Student: The target is a DUF4411 family protein. What is its binding site like?

Tutor: It is mostly helical, with some loops, and mixes hydrophobic and charged side chains.

Student: Here is the target sequence: MAKKIYCIDTSALIAAWYERYKPNRFPKLWDQLDQLVTDGRLVSSTLVLRECNKQRSEELHGWLKPREAMFISPDEAVQLQVDHIVNTYTGLVSAGKQKFQADPFVIALAKVNSYTVITEETGIGSLGKIPGVCNHMKVECINLMQLIDEEDWVLG

And the starting 90-residue minibinder: MSDKERVKEFQKKVREIVKSSKTPKEAMDRLIEYASQGVMQGLAYPLAELSENSEEILEKVLKELVKIPDDLTVKEMIREVNKIYRKYKQ

This is the structural model for those sequences.
């Protein structure tokens, strides 16, 4: 059985780095995430990198920069899937002036390639949230605690 | 709205935006905004990448965009835009 490949969203990266799994308190988690990146088992969309660079994430940027290869540009299949997602799940992306929300690209990348989404968003019952859209589309969606369980990591 | 009707509406808007814009950069900004409103959001990424080109290249990009036929499926339209993207990508 092939090992899972994970597609991580902006919320998971930001929450892990600055809130729930700060590297100075959970260095082993970040070592394991680094191993997943090295193994080609942790990826995301270039739109996630773009979002992380725009938010107050200079410290996180230092971790991401040597690992930029983990970020995949949307190909035609992913672009088509993004179009489907935003026209089907109209509550997922805010209307108005905000451009390039990464959420539909994360889900699309995962759907097209059978990746497991990692998000710290909640709301499996909401079609306005990543977990709810993933559930409806039958895309596996987990949080960081569930990743630790899935990979059977012992961090302390 | 059907797949082909969405493309026809999008291409009509492309031609209107290009005709009514004062500069190639203005036209590209308006195209990205229109695509981002959900009509053809898969195209917002390649259009945004294309918009980083010089005004001279953007004039050529817009010429090619307006020539795309309007009787395509969404998949075919995405393919045509990505051909243009690959042509002018740096």
């Amino acid at each position: 059985m092939a090992k899972k490949i994970y597609c991580i969203d902006t919320s998971a990266l930001i929450a892990a780095w600055y809130e729930r799994y700060k590297p100075n308190r959970f260095p082993k988690l970040w070592d394991q995430l680094d191993q997943l990146v090295t193994d080609g088992r942790l990826v995301s969309s270039t739109l996630v990198l773009r979002e992380c660079n725009k938010q107050r994430s200079e410290e996180l940027h230092g971790w991401l920069k040597p690992r930029e290869a983990m970020f995949i540009s949307p190909d035609e299949a992913v672009q088509l899937q993004v179009d489907h997602i935003v026209n089907t799940y109209t509550g997922l992306v805010s209307a108005g002036k905000q451009k390039f929300q990464a959420d539909p690209f994360v889900i699309a990348l995962a759907k097209v390639n059978s990746y497991t989404v990692i998000t710290e968003e909640t709301g499996i019952g909401s079609l306005g949230k990543i977990p709810g859209v993933c559930n409806h589309m039958k895309v596996e969606c987990i949080n960081l605690m569930q990743l630790i369980d899935e990979e059977d990591w012992v961090l302390g | 709205m059907s797949d082909k009707e969405r493309v026809k509406e999008f291409q009509k808007k492309v031609r209107e935006i290009v005709k009514s814009s004062k500069t190639p950069k203005e036209a590209m900004d308006r195209l990205i905004e229109y695509a981002s409103q959900g009509v053809m959001q898969g195209l917002a990424y390649p259009l945004a990448e294309l918009s980083e080109n010089s005004e001279e290249i953007l004039e050529k990009v817009l010429k090619e965009l307006v020539k795309i036929p309007d009787d395509l499926t969404v998949k075919e339209m995405i393919r045509e835009v990505n051909k243009i993207y690959r042509k002018y990508k740096q």

Tutor: All structures and outcomes here are model predictions, untested by experiment. Each variant is built on and compared with the incumbent, the best design so far. Residues are the binder's unless marked as the target's.

Student: E33 has no steady target contact, while N82 hydrogen-bonds to target Q79. Does the E33H/N82I variant lose affinity?

Tutor: Yes, a large loss is predicted, and no reliable bound structure emerges. Isoleucine cannot make that side-chain hydrogen bond, which may matter, but neither swap is isolated.

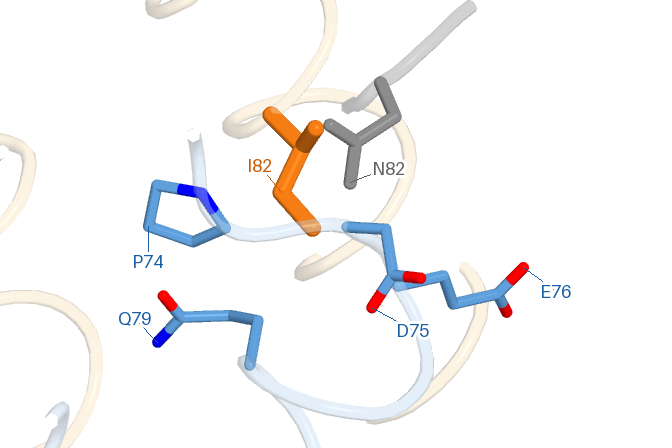
N82I near target P74, D75, E76 and Q79, with the old side chain gray, the new orange and target residues blue. The close-ups each come from a single predicted structure, whose polar contacts are dashed; the text counts only contacts that most of the models share.

Student: R6 forms a salt bridge with target D83; Y85 makes no lasting contact. After R6K/Y85L, is binding more or less avid?

Tutor: Less avid, the model suggests. K6 only grazes target D83 and N87, and L85 stays unengaged. The lost bridge need not be the cause, since Y85L could affect the binder's own packing.

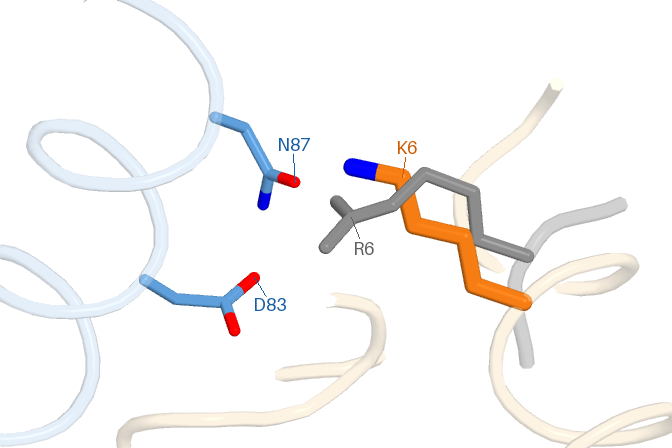
R6K beside target D83 and N87.

Student: I78 rests against target E76, Q79 and L80, and R86 pairs with target E76. Evaluate I78M/R86M: better, worse or equivalent?

Tutor: A worse predicted binder. M78 trades target E76 for D83, and uncharged M86 loses the salt bridge. Either could contribute.

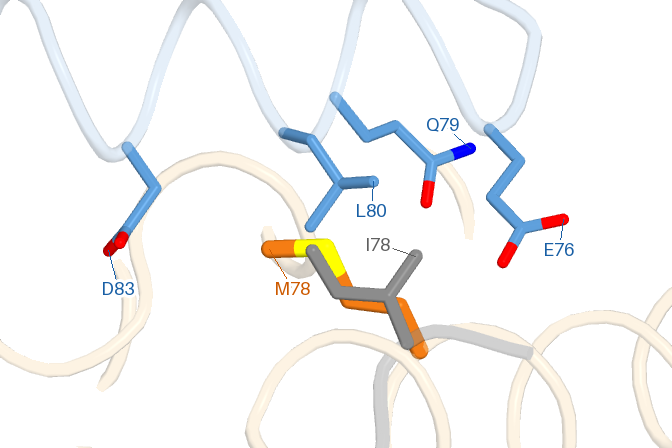
I78M with target E76, Q79, L80 and D83.

Student: V74 brushes target L80 and D83, and N82 bonds to target Q79. Does V74R/N82Y lose affinity?

Tutor: Yes, predicted affinity falls. R74 pairs with target D83, while Y82 hydrogen-bonds to target Q79 and the target's P74 backbone. But R6 loses its bridge and Y45 its bond to target S73, so the bulkier residues may shift the fit.

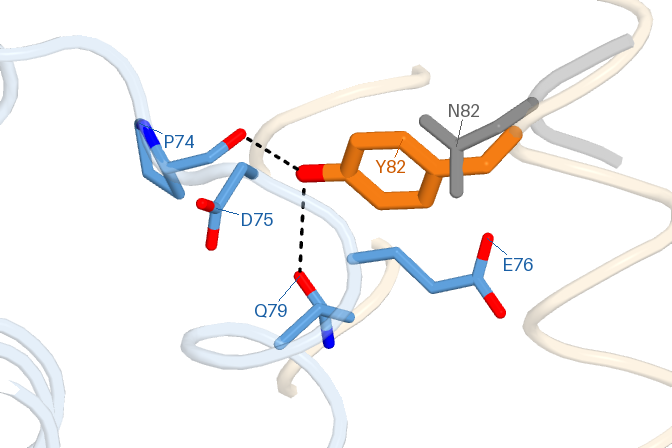
N82Y with target P74, D75, E76 and Q79.

Student: In helix 3, Y45 bonds to target S73 and contacts target L47, P74 and F105; P46 meets target Q79. Does Y45H/P46A bind more or less avidly?

Tutor: Apparently neither; modelled binding is about unchanged. H45 keeps target L47 and P74 and hydrogen-bonds to target T46, so another polar ring seems adequate. A46 only skims target Q79.

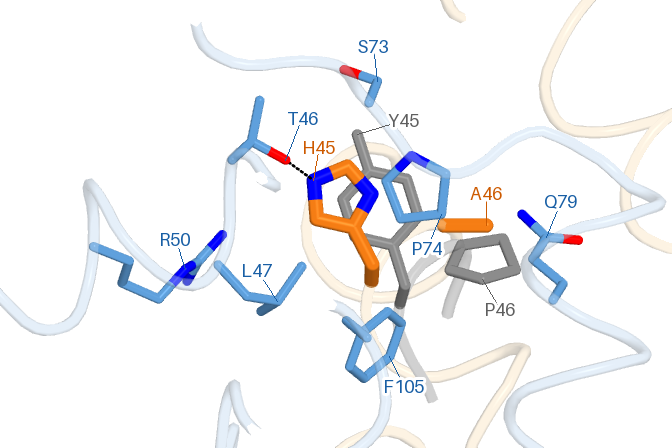
Y45H/P46A with target T46, L47, R50, S73, P74, Q79 and F105.

Student: In helix 2, I32 lies against target K99 and F100, and S36 grazes that lysine. How does I32L/S36E rate?

Tutor: Equivalent, by prediction. L32 lets go, but E36 meets both target residues, perhaps compensating.

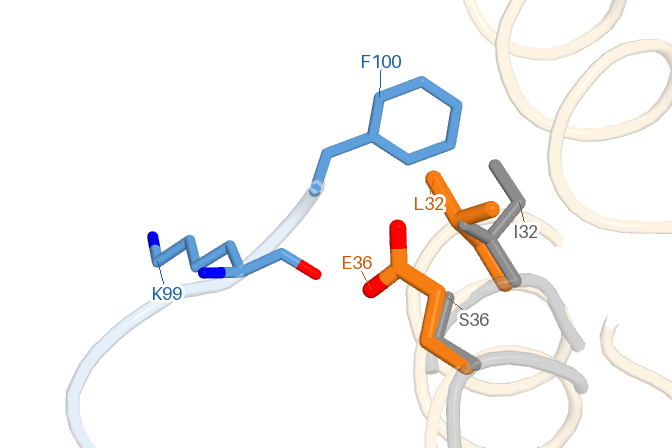
I32L/S36E beside target K99 and F100.

Student: Loop residue V39 skims target D83 and N87; I78 contacts target E76, Q79 and L80. Does V39S/I78V lose affinity?

Tutor: No, predicted affinity is preserved. S39 remains peripheral, and V78 keeps the same partners, suggesting that a smaller branched side chain suffices.

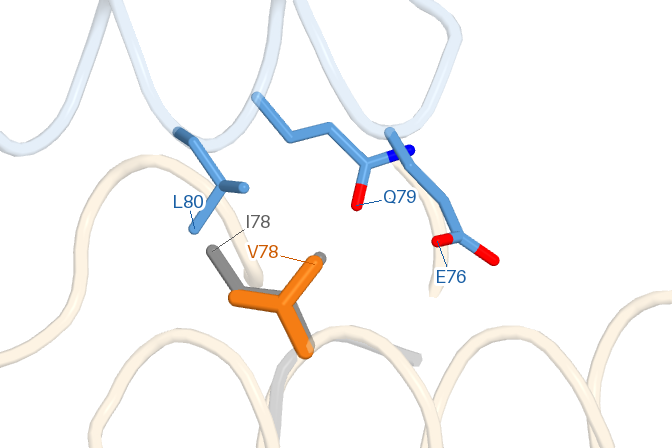
I78V with target E76, Q79 and L80.

Student: R6K/N82Q changes the partners of target D83 and Q79. More or less avid?

Tutor: Far less avid in the model, with no trustworthy placement on the target. Every variant replacing N82 does worse, hinting that its short amide fits particularly well, though each carries another swap.

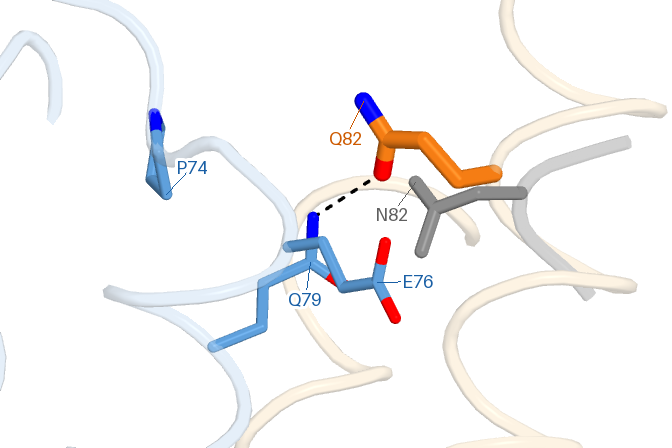
N82Q near target P74, E76 and Q79.

Student: The start is still the incumbent. Q41 sits against target V82 and V86, and V74 brushes target L80 and D83. Is Q41M/V74I better, worse or equivalent?

Tutor: A better predicted binder, and the new incumbent. M41 additionally reaches target V93 and F105, I74 settles against target D83, and the G42 backbone bonds to target Q79. Flexible, nonpolar methionine plausibly suits that hydrophobic patch, but the credit belongs to the pair.

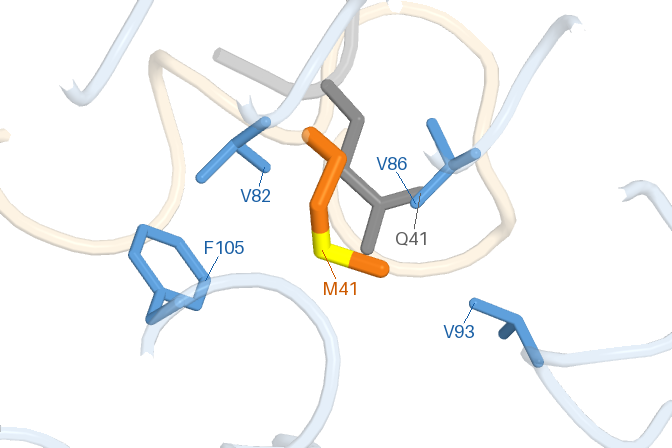
Q41M with target V82, V86, V93 and F105.

Student: Now I32 just grazes target F100, and G42 has that backbone bond. Does I32L/G42N lose affinity?

Tutor: No, computed affinity holds. L32 meets target K99, while N42 keeps the bond and leans on target Q79 and D83. The added contacts bring no evident gain.

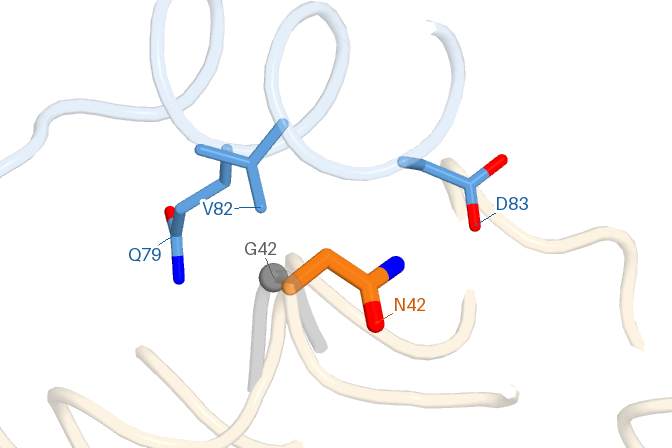
G42N with target Q79, V82 and D83.

Student: R6 pairs with target D83, and M41 covers the hydrophobic patch. After R6K/M41A, is binding more or less avid?

Tutor: Neither, according to the prediction. K6 disengages, while A41 keeps only target V86 from the patch and gains a backbone bond to target D83. I32 regains target F100. The contacts don't readily explain why the losses cost so little.

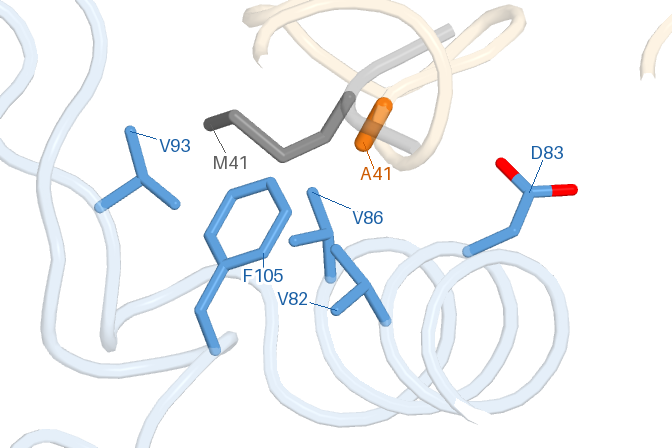
M41A with target V82, D83, V86, V93 and F105.

Student: R6 and R79 form salt bridges with target D83 and E76, respectively. How would you evaluate R6Y/R79M?

Tutor: Equivalent in the model. Both bridges give way to glancing contacts, while the M41 and G42 backbones bond to target D83, possibly offsetting the loss.

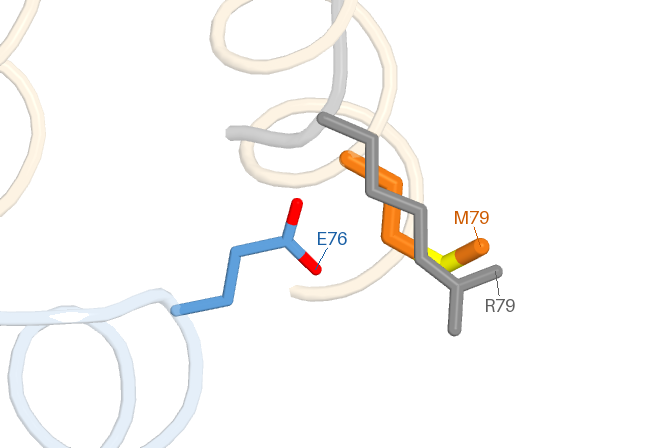
R79M beside target E76.

Student: V39 skims target D83, and M41 still covers its patch. Does V39K/M41N lose affinity?

Tutor: Yes, a loss is predicted. K39 finds no steady partner, and N41 makes the same contacts as the tolerated alanine. Lost packing alone therefore seems insufficient; burying a polar amide or adding the lysine may be the cost.

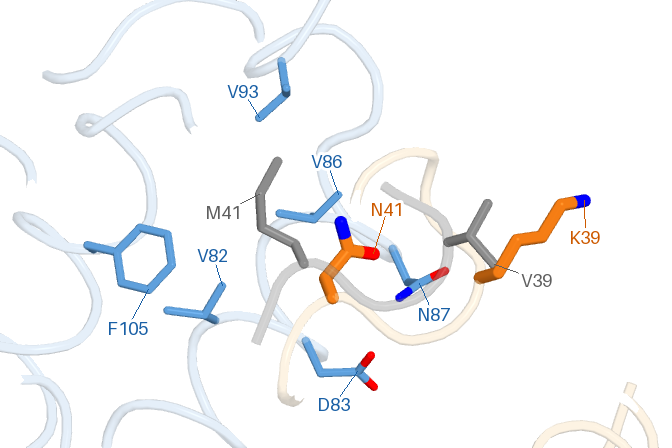
V39K/M41N with target V82, D83, V86, N87, V93 and F105.

Student: A44 touches target F100, and K75 lies along target E76 and L80. Does A44L/K75L bind more or less avidly?

Tutor: More avidly, the model indicates, so it becomes the incumbent. L44 reaches both target F100 and F105, while L75 only brushes the lysine's former partners. More hydrophobic packing at 44 is a plausible reason, though the swaps aren't separated.

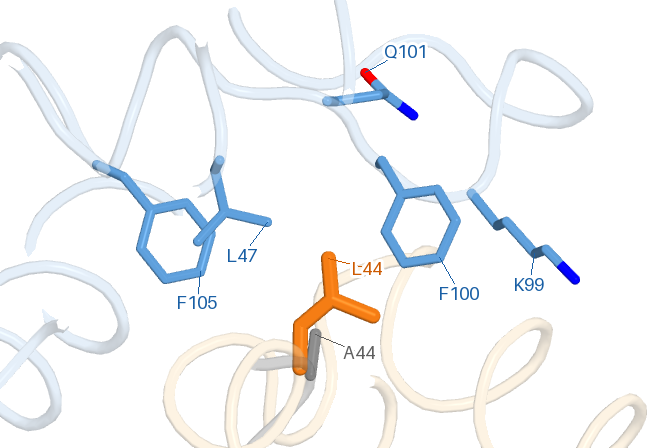
A44L with target L47, K99, F100, Q101 and F105.

Student: V39 now lacks steady contact; Y45 meets target L47 and P74 and bonds to target S73. Evaluate V39A/Y45H.

Tutor: Predicted to be equivalent. A39 grazes target D83, and H45 keeps the ring's neighbours while bonding to target T46 instead. Again, histidine seems able to stand in for tyrosine.

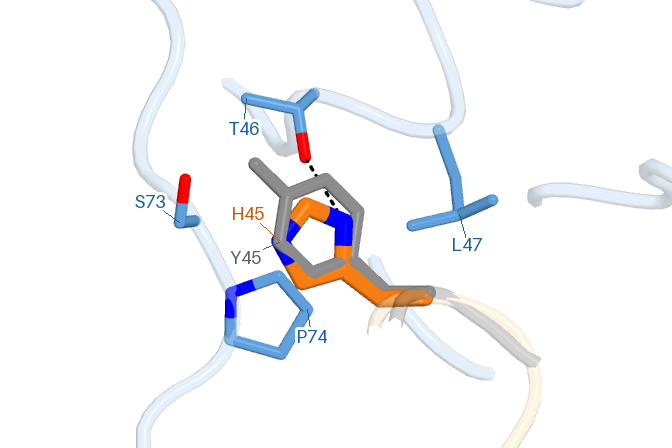
Y45H with target T46, L47, S73 and P74.

Student: G42's backbone bonds to target Q79, and I74 rests on target L80 and D83. Does G42P/I74N lose affinity?

Tutor: Yes, the predicted loss is large, with no dependable bound arrangement. Proline lacks the backbone NH needed to donate a hydrogen bond, and asparagine removes a nonpolar surface at 74. Either could be responsible.

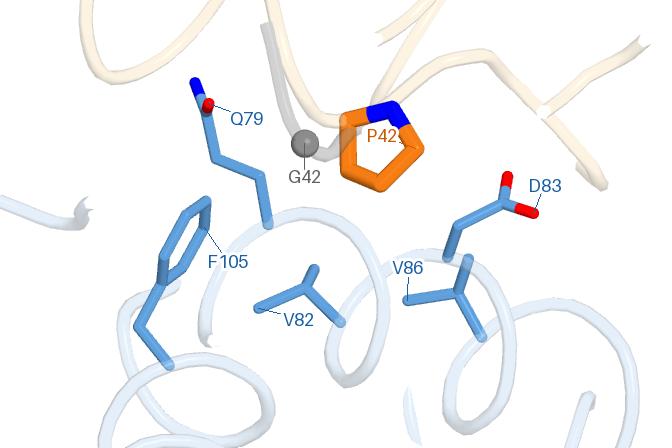
G42P near target Q79, V82, D83, V86 and F105.

Student: A35 in helix 2 has no regular target contact, and E52 in helix 3 forms a salt bridge with target R50. After A35T/E52D, more or less avid?

Tutor: More avid, by prediction, making this the incumbent. T35 stays unengaged, D52 keeps the bridge, and A48's backbone gains a bond to target R50, while I32 and S36 leave target K99. The shorter acid may draw that arginine closer, though A35T could act indirectly.

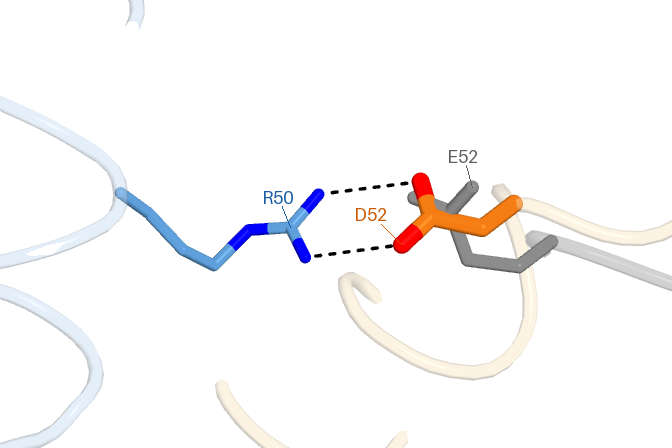
E52D beside target R50.

Student: Which design is best overall?

Tutor: The one carrying Q41M/V74I, A44L/K75L and A35T/E52D. It is predicted to be far better than the start, with a confidently modelled interface. Its sequence is: MSDKERVKEFQKKVREIVKSSKTPKEAMDRLIEYTSQGVMMGLLYPLAELSDNSEEILEKVLKELVKIPDDLTILEMIREVNKIYRKYKQ

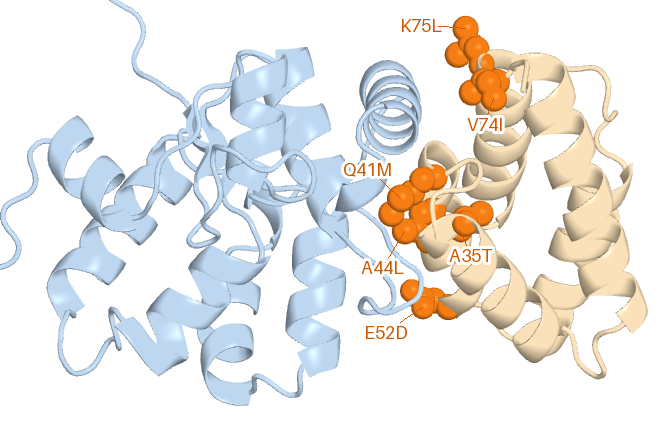
The final complex, target pale blue and binder pale orange, with side chains that differ from the start as orange spheres.

Student: So what does this target want from a binder?

Tutor: The predictions favor an interface carried by helices 3 and 5, though paired swaps leave individual preferences uncertain. On helix 3, they favor nonpolar residues at 41 and 44: methionine against target V82, V86, V93, P104 and F105, although alanine is tolerated, and leucine against target L47 and F105. Position 45 suits a hydrogen-bonding ring, tyrosine or histidine, and the acids E49 and D52 complement target R50.

On helix 5, they favor nonpolar side chains at 74, 75 and 78 along target Q79, L80 and D83, with isoleucine or valine at 78, and asparagine at 82 to bond with target Q79. The salt bridges from R6 and R79 appear replaceable.

They argue against replacing N82, and against proline at 42, asparagine at 41, or arginine or asparagine at 74. The pairs I78M/R86M and R6K/Y85L are also disfavored.